User: The target is the DUF3168 domain-containing protein from Pseudomonadota.

Target sequence: MTNASFALQSAVFAALCADETMQSLVGVPPRLYDAVPPNPVFPYAVLGDGSETNAGTATEESSEHILTLTAWSQNGGHAESKSIADAIRFRLNNATLSLDGHALVDLRFVDCDYARQTDGETYSAKLRFRAVTEPI

Starting nanobody, numbered sequentially along the chain: QVQLQESGGGLVQAGGSLRLSCAASGSIKGLIYVGWYRQAPGKQRELVAHSVDPDNTKYADSVKGRFTISRDNAKNTVYLQMNSLKPEDTAVYYCNALVGGPDYSFKFYWGQGTQVTVSS

A model of the two together, with the target as the first chain:
Amino acid sequence: MTNASFALQSAVFAALCADETMQSLVGVPPRLYDAVPPNPVFPYAVLGDGSETNAGTATEESSEHILTLTAWSQNGGHAESKSIADAIRFRLNNATLSLDGHALVDLRFVDCDYARQTDGETYSAKLRFRAVTEPI
Amino acid sequence: QVQLQESGGGLVQAGGSLRLSCAASGSIKGLIYVGWYRQAPGKQRELVAHSVDPDNTKYADSVKGRFTISRDNAKNTVYLQMNSLKPEDTAVYYCNALVGGPDYSFKFYWGQGTQVTVSS
């Protein structure tokens, strides 16, 4: 049985990789990373830290996940990182995704933090999602 | 190390068919995203077809109805069936995949490319 967090991460990456809006913003194939390569081409998005917490009952197994994604941009302001964040939110919020060995019960956007980095040229949007999964 | 290797290219007359294969080798937990891209001389590389599962498969408008992407997960192999070929389909065809490794990593890999030439 595939780990629930890995199954969720895999399905999220697959959905974003196939999304036309993501491709228009971060390339074809989309620059979506687990580990950012050296000297990355901007813009790109990366999987951030997350968590998985037991949300089961005495009769049903369930997990609650926090998943983060960060968009990175160097295009003269917040507009590009916000556009990428909107594309990610649009594709994932309330999405139906196929997870190997698990059912995705719920996937909800939680929040997004926008920031300009200390170099004055790099902009970020950090999205947080909450998901609930159950084993099949 | 994971490697992708295309095969099946060659010279074919207009109206003909070819089947491209892309074999993934190495330690692989699965192919999460698969795609075929092509690049003609003097042009930018373009998407031909990509897929995450049978319900999420998309084709470039120029090949829709003529090309079919498929995969055999047991063999970690991706296919592109190309029918009703036209001279404008002439290009180097590249396989691309997002691969899940045994360490739970996700990485994109590209193949080396295979030449397809369609003559009039």
């Amino acid at each position: 049985m595939t780990n629930a967090s890995f199954a969720l991460q895999s399905a999220v990456f697959a959905a974003l990789c196939a999304d036309e809006t993501m491709q228009s913003l971060v390339g074809v194939p989309p620059r979506l990373y687990d580990a950012v390569p050296p000297n990355p081409v901007f813009p790109y998005a990366v999987l951030g830290d997350g968590s998985e917490t037991n949300a089961g009952t005495a009769t049903e197994e369930s997990s609650e996940h926090i998943l983060t994604l960060t968009a990175w941009s160097q295009n003269g302001g917040h507009a590009e990182s916000k556009s990428i964040a909107d594309a990610i939110r649009f594709r994932l919020n309330n999405a139906t995704l196929s997870l190997d060995g698990h059912a995705l019960v719920d996937l909800r956007f939680v929040d997004c933090d926008y920031a300009r980095q200390t170099d004055g040229e790099t902009y970020s949007a950090k999205l947080r999602f909450r998901a609930v999964t159950e084993p099949i | 190390q994971v490697q992708l290797q295309e095969s099946g290219g060659g010279l074919v007359q207009a109206g003909g068919s070819l089947r491209l294969s892309c074999a993934a080798s190495g330690s692989i937990k699965g192919l999460i995203y698969v795609g075929w891209y092509r690049q003609a001389p003097g042009k930018q590389r373009e998407l031909v077809a990509h897929s995450v599962d049978p319900d999420n498969t998309k084709y470039a408008d120029s090949v829709k109805g003529r090309f079919t992407i498929s995969r055999d997960n047991a063999k970690n192999t991706v296919y592109l069936q190309m029918n009703s070929l036209k001279p404008e389909d002439t290009a180097v065809y590249y396989c691309n995949a997002l691969v899940g490794g045994p360490d739970y990593s996700f990485k994109f890999y590209w193949g080396q490319g295979t030449q397809v030439t369609v003559s009039s």

All structures and binding outcomes here are computational predictions, and none has been measured.

In the first round, what does Y104→R do to the binder?

Reply: The modelled interface deteriorates sharply. In the starting design, Y104 in CDR3 rests against the target's F6, whereas the arginine variant has no reliable predicted placement. A charged group is probably a poor partner for that nonpolar ring. The starting design remains the template, the best design so far, on which each change is made.

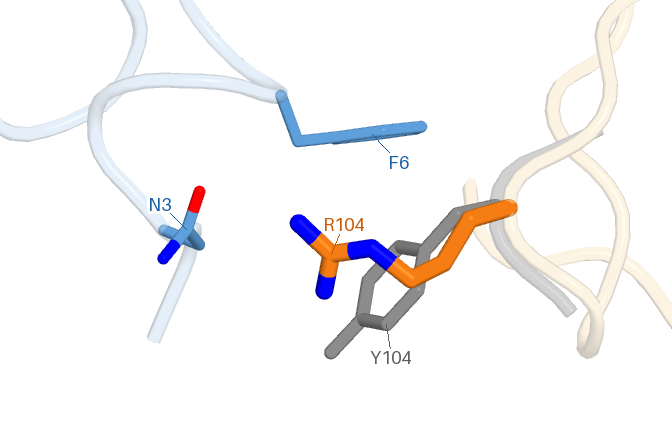
Y104→R is shown near target N3 and F6, with the old side chain gray, the new one orange and target residues blue. Here and below, any dashes link polar atoms that lie close in one sampled model; the text goes by what most predictions agree on, which may be fewer bonds.

User: What about Y33→R in the binder's CDR1?

Reply: This variant is predicted to bind far more weakly. The tyrosine lies against the target's C17, and with arginine the model cannot settle on a complex. Replacing a flat ring with a flexible, charged chain plausibly spoils the fit beside this helix. The template keeps its tyrosine.

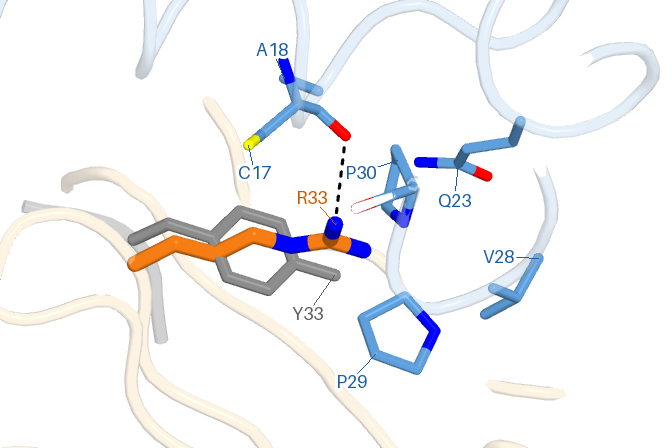
Y33→R is shown with target C17, A18, Q23, V28, P29 and P30.

User: How does G100→A in CDR3 fare?

Reply: It is less likely to bind, by the model, so glycine stays. G100 has no consistent contact with the target. Alanine reaches the target's F6, but binder F106 loses its contact with target D34. Even a methyl group may shift the loop, and an added contact need not be a net gain.

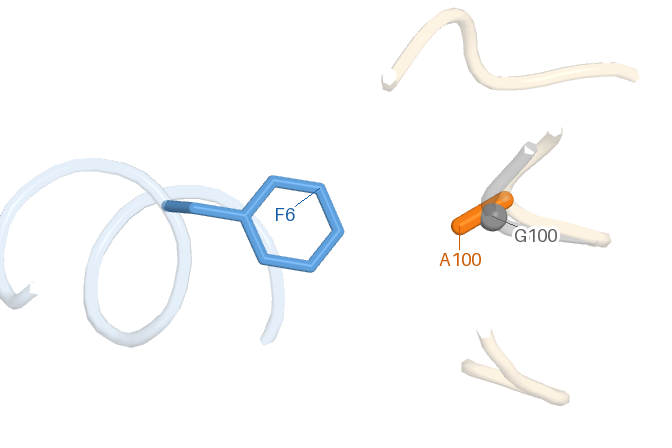
G100→A is shown beside target F6.

User: And Y104→M?

Reply: The modelled interface improves, and this becomes the template. Methionine keeps the tyrosine's contact with target F6 and also reaches N3. Elsewhere, binder I32 gains target F13, and binder Y33 gains target P29 and P30. Binder H50 gives up its hydrogen bond to target Q23, and binder F108 leaves target C17.

A flexible, nonpolar chain may fit around F6 better than either a rigid ring or a charged arginine, letting the nanobody settle slightly differently.

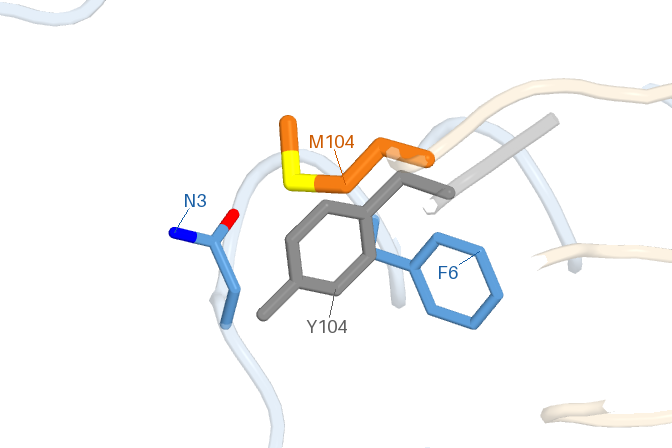
Y104→M is shown with target N3 and F6.

User: With M104 in place, what happens with I32→S in CDR1?

Reply: Predicted binding becomes much weaker. Isoleucine covers the target's S10, F13 and A14, while serine offers only a hydrogen bond to S10. Binder Y33 moves from target P29 and P30 to A14 and A18, binder H50 gains target A18, and binder K29 loses target F6. One hydrogen bond apparently cannot replace the nonpolar cover on this helix, and the change is dropped.

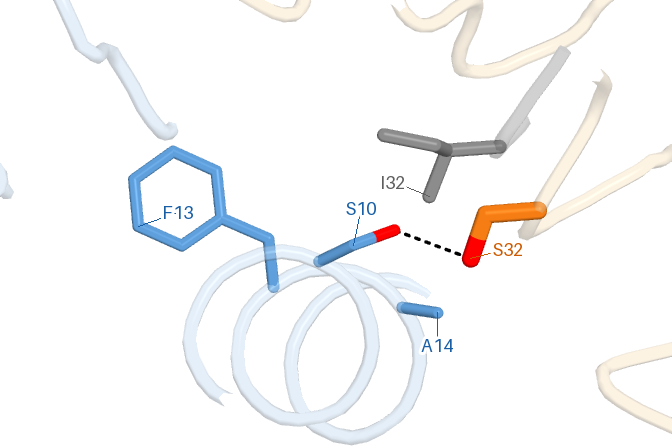
I32→S is shown with target S10, F13 and A14.

User: What does Y33→R do on the current template?

Reply: Again the design is far less likely to bind, by the model. Here the binder's tyrosine spans target C17, P29 and P30, and the arginine version yields no dependable complex. Those neighbours suit a ring and offer no negative charge to pair with arginine, which may explain why both backgrounds respond alike.

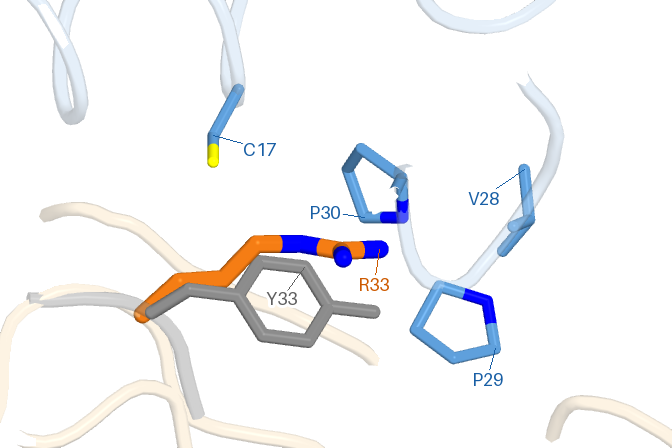
Y33→R, with the variant laid onto the earlier design's pose, is shown near target C17, V28, P29 and P30.

User: What comes of I32→Q?

Reply: The modelled interface deteriorates severely, so isoleucine is retained. Its contacts with target S10, F13 and A14 give way to an uncertain binding arrangement. Glutamine is much larger than serine but also polar, which suggests that size alone is not enough and that this spot prefers a hydrophobic side chain.

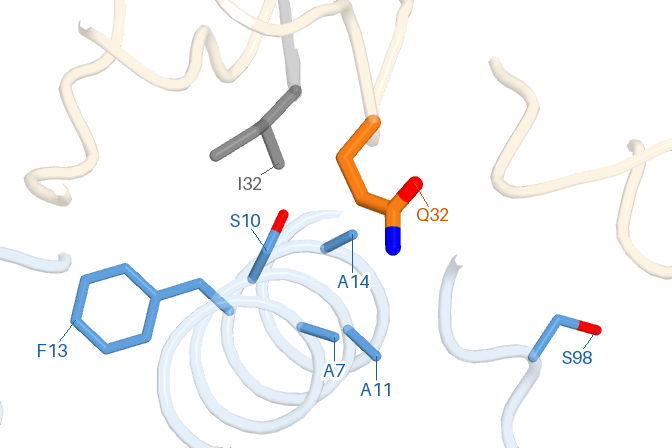
I32→Q is shown with target residues including S10, F13 and A14.

User: How about G100→Y?

Reply: It is predicted to bind much more weakly than the template. The glycine only grazes target F6, and with tyrosine the nanobody cannot be placed reliably. Two aromatic rings can pair well, but given the alanine result, this loop probably lacks room for a side chain or needs glycine's backbone freedom.

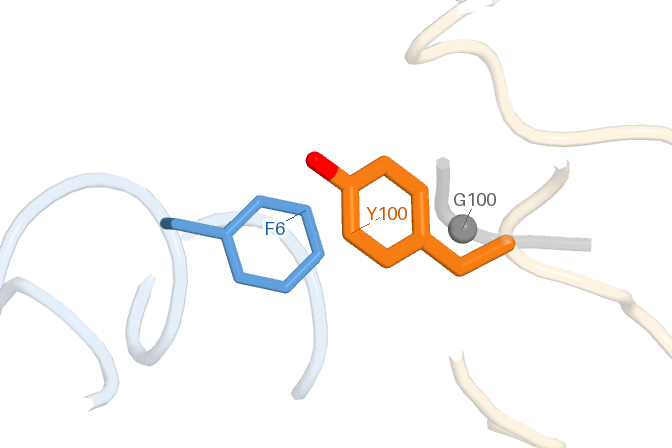
G100→Y is shown beside target F6.

User: What is the effect of M104→G?

Reply: The modelled interface deteriorates a great deal, and methionine stays. In place of its contacts with target N3 and F6, glycine merely brushes F6 and D34. Binder F108 returns to target C17, but the gains that came with methionine vanish: binder I32 loses target F13, and binder Y33 loses target P29 and P30. An uncharged side chain against F6 seems to help seat CDR1 as well.

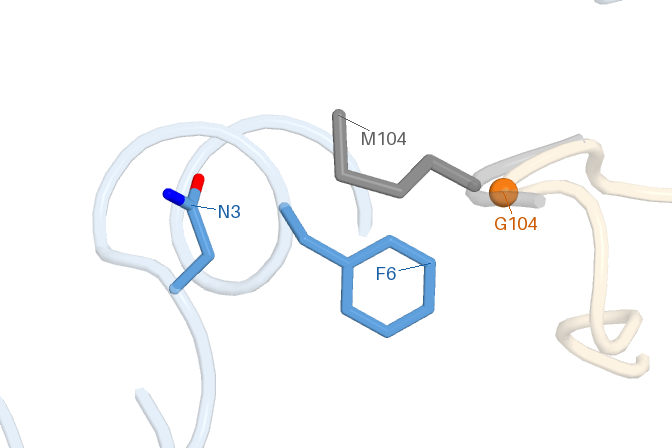
M104→G is shown with target N3 and F6.

User: Further along CDR3, what does F108→G do?

Reply: By the model, binding becomes far less likely, and the template is unchanged. The phenylalanine sits against the target's P30 and Y33, and without it no convincing complex emerges. Glycine presumably leaves that part of the target's loop uncovered, and may also loosen CDR3.

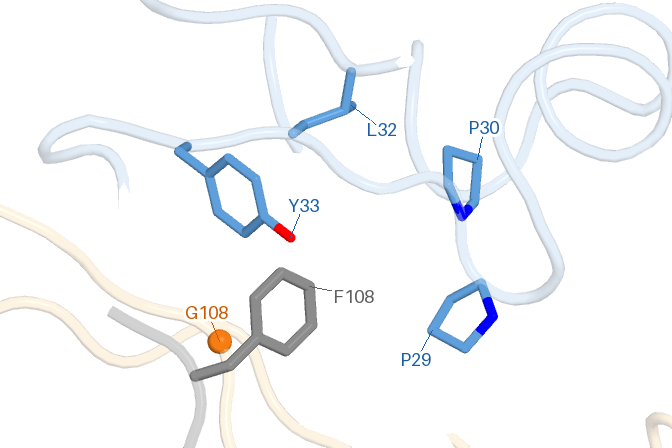
F108→G is shown with target P29, P30, L32 and Y33.

User: And F106→Y?

Reply: The prediction is for far weaker binding, so phenylalanine is kept. Binder F106 nestles among target F6, Q9, S10 and F13, while its backbone forms a hydrogen bond to target D34. The tyrosine variant has no trustworthy placement. It adds only a hydroxyl, so the site may be too snug for that group or lack a partner for it.

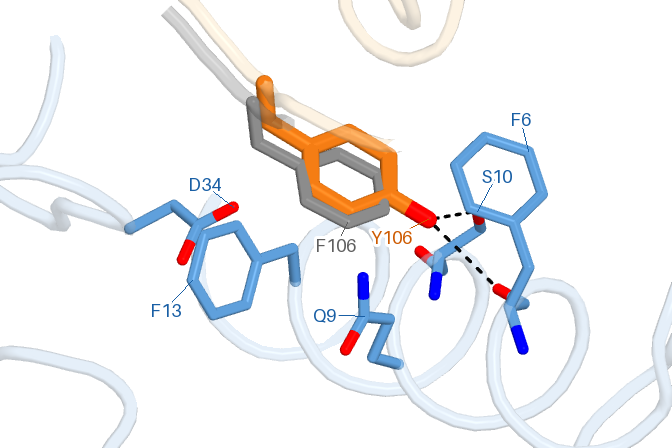
F106→Y is shown with target F6, Q9, S10, F13 and D34.

User: What about its neighbour, with S105→T?

Reply: The modelled interface deteriorates, though less drastically, and serine stays. Both residues make only glancing contact with target D34, so the contacts do not explain the difference. Threonine's branched side chain might constrain the backbone between binder M104 and F106.

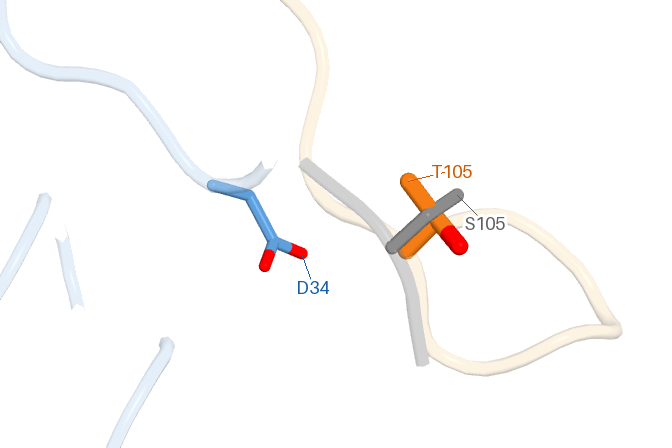
S105→T is shown beside target D34.

User: How does the binder respond to Y33→L?

Reply: It is much less likely to bind, by the model, and the change is discarded. Tyrosine bridges target C17, P29 and P30, whereas leucine leaves the complex poorly defined. Taken with arginine, this suggests that neither length nor hydrophobicity is sufficient. A flat aromatic face, a common partner for proline rings, may be what matters.

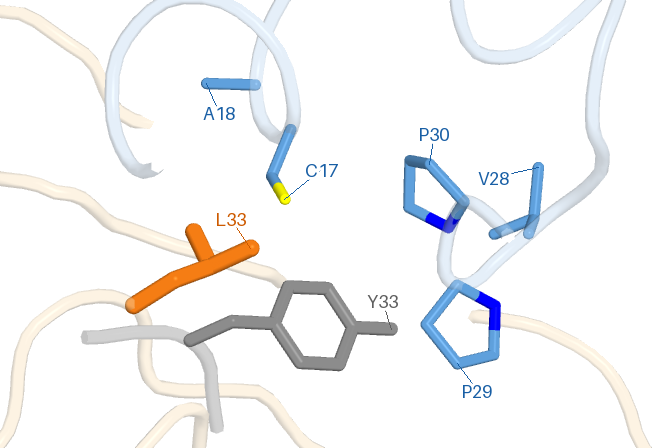
Y33→L is shown with target C17, A18, V28, P29 and P30.

User: What does this round's G100→L give?

Reply: The modelled interface deteriorates heavily. Glycine's faint contact with target F6 is replaced by no clear binding mode at all. Alanine, tyrosine and leucine all do worse here, the larger two by more, which points to limited space in the loop. The template keeps G100.

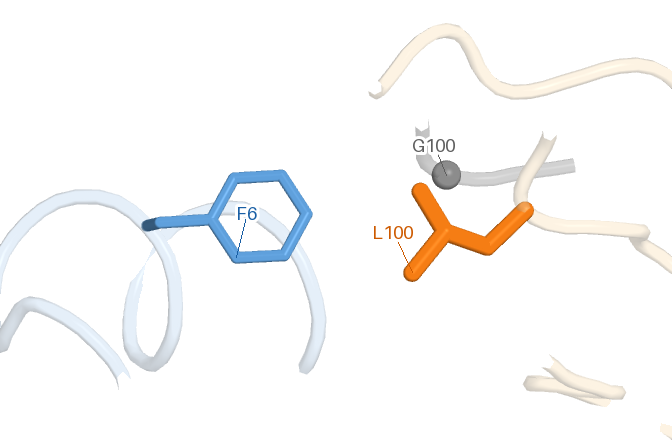
G100→L is shown beside target F6.

User: And L98→I, near the start of CDR3?

Reply: This design is predicted to bind far more weakly, so leucine remains. L98 leans on the target's F13, and the isoleucine variant cannot be positioned with confidence. The two are equal in size and both hydrophobic, so shape is the likely cause: isoleucine branches closer to the backbone and may crowd its neighbours or miss the ring.

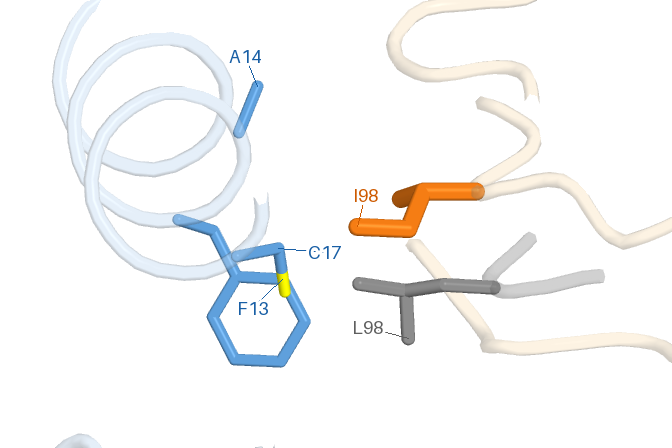
L98→I is shown with target F13, A14 and C17.

User: What happens with P102→R in CDR3?

Reply: The modelled interface improves greatly, and this design becomes the template. Neither proline nor arginine makes a lasting contact with the target, and binder F106 even loses its backbone hydrogen bond to target D34, so the contacts do not account for the gain. Removing proline's backbone constraint might let the loop adopt a better shape, or the added charge might help at a distance, but this round cannot separate the two.

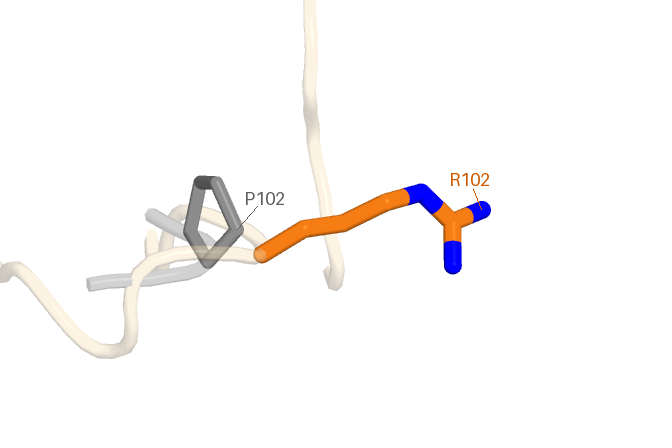
P102→R is shown with no target residue close enough to be drawn.

User: With R102 carried forward, how does F106→P fare?

Reply: Binding is far less likely, by the model, and F106 stays. Its ring contacts target F6, Q9, S10 and F13, while the proline variant finds no well-defined position. Proline cannot fill the same space and also restricts the backbone. Together with tyrosine, it suggests a site closely matched to phenylalanine.

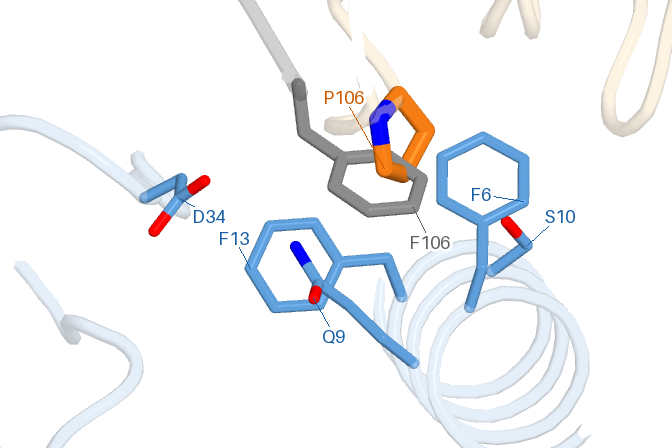
F106→P is shown with target F6, Q9, S10, F13 and D34.

User: What does F108→W do?

Reply: The design is predicted to bind more tightly, and it becomes the template. Just before this change, binder F108 contacts only target P30. Tryptophan extends across the target's C17, P29, P30 and Y33 and forms a hydrogen bond to the backbone of target L32. Its larger ring system and NH donor appear to suit this patch, consistent with the heavy cost of glycine here.

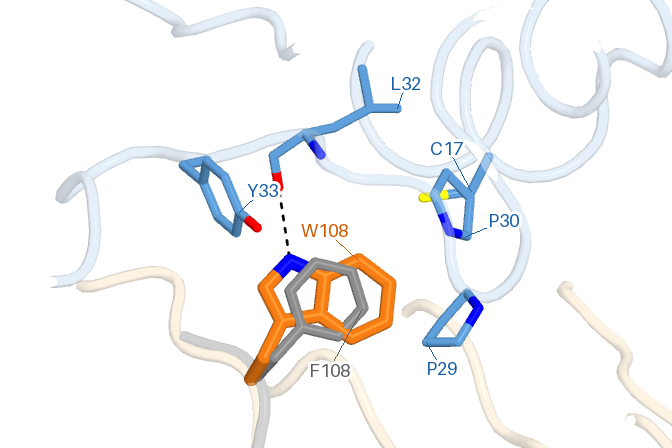
F108→W is shown with target C17, P29, P30, L32 and Y33.

User: Which design is best overall?

Reply: It is the one carrying P102→R/Y104→M/F108→W. It is predicted to bind far more tightly than the starting nanobody, and its interface is modelled with confidence.

Final sequence: QVQLQESGGGLVQAGGSLRLSCAASGSIKGLIYVGWYRQAPGKQRELVAHSVDPDNTKYADSVKGRFTISRDNAKNTVYLQMNSLKPEDTAVYYCNALVGGRDMSFKWYWGQGTQVTVSS

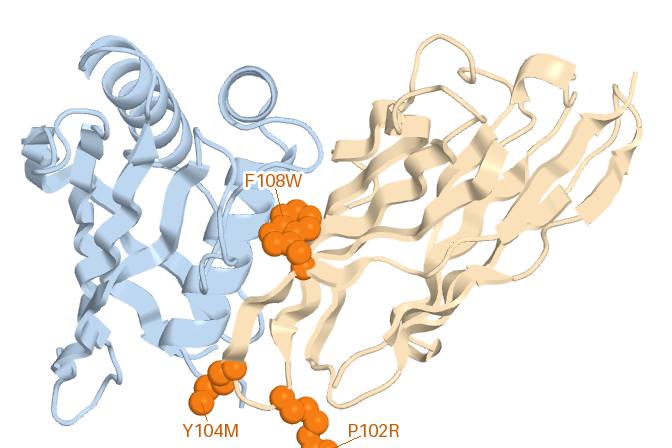
The final complex is shown with the target pale blue, the binder pale orange and the side chains that differ from the start as orange spheres.

User: What does this target want from a binder?

Reply: The predictions favor well-fitted, mostly nonpolar cover over two neighbouring surfaces. On the target helix bearing F6, S10, F13 and A14, they favor the binder's hydrophobic I32, the particular shapes of L98 and F106, and a flexible, uncharged M104 beside F6. Around target C17 and the loop containing P29 and P30, they favor aromatic binder residues: tyrosine at 33 and tryptophan at 108, which adds a hydrogen bond to the target's backbone.

Binder Y37, L47 and W110 also cover target V28 or P29, and binder K58 forms a salt bridge with target E20, although no round tests these positions.

Within CDR3, the predictions favor glycine at 100, serine over threonine at 105, and arginine over proline at 102, despite its lack of steady contact. They disfavor polar replacements at binder position 32, arginine or leucine at 33, arginine at 104, and stripping the side chain from 104 or 108. Even close substitutes such as L98→I and F106→Y are predicted to weaken binding greatly, so shape appears to matter as much as chemical class.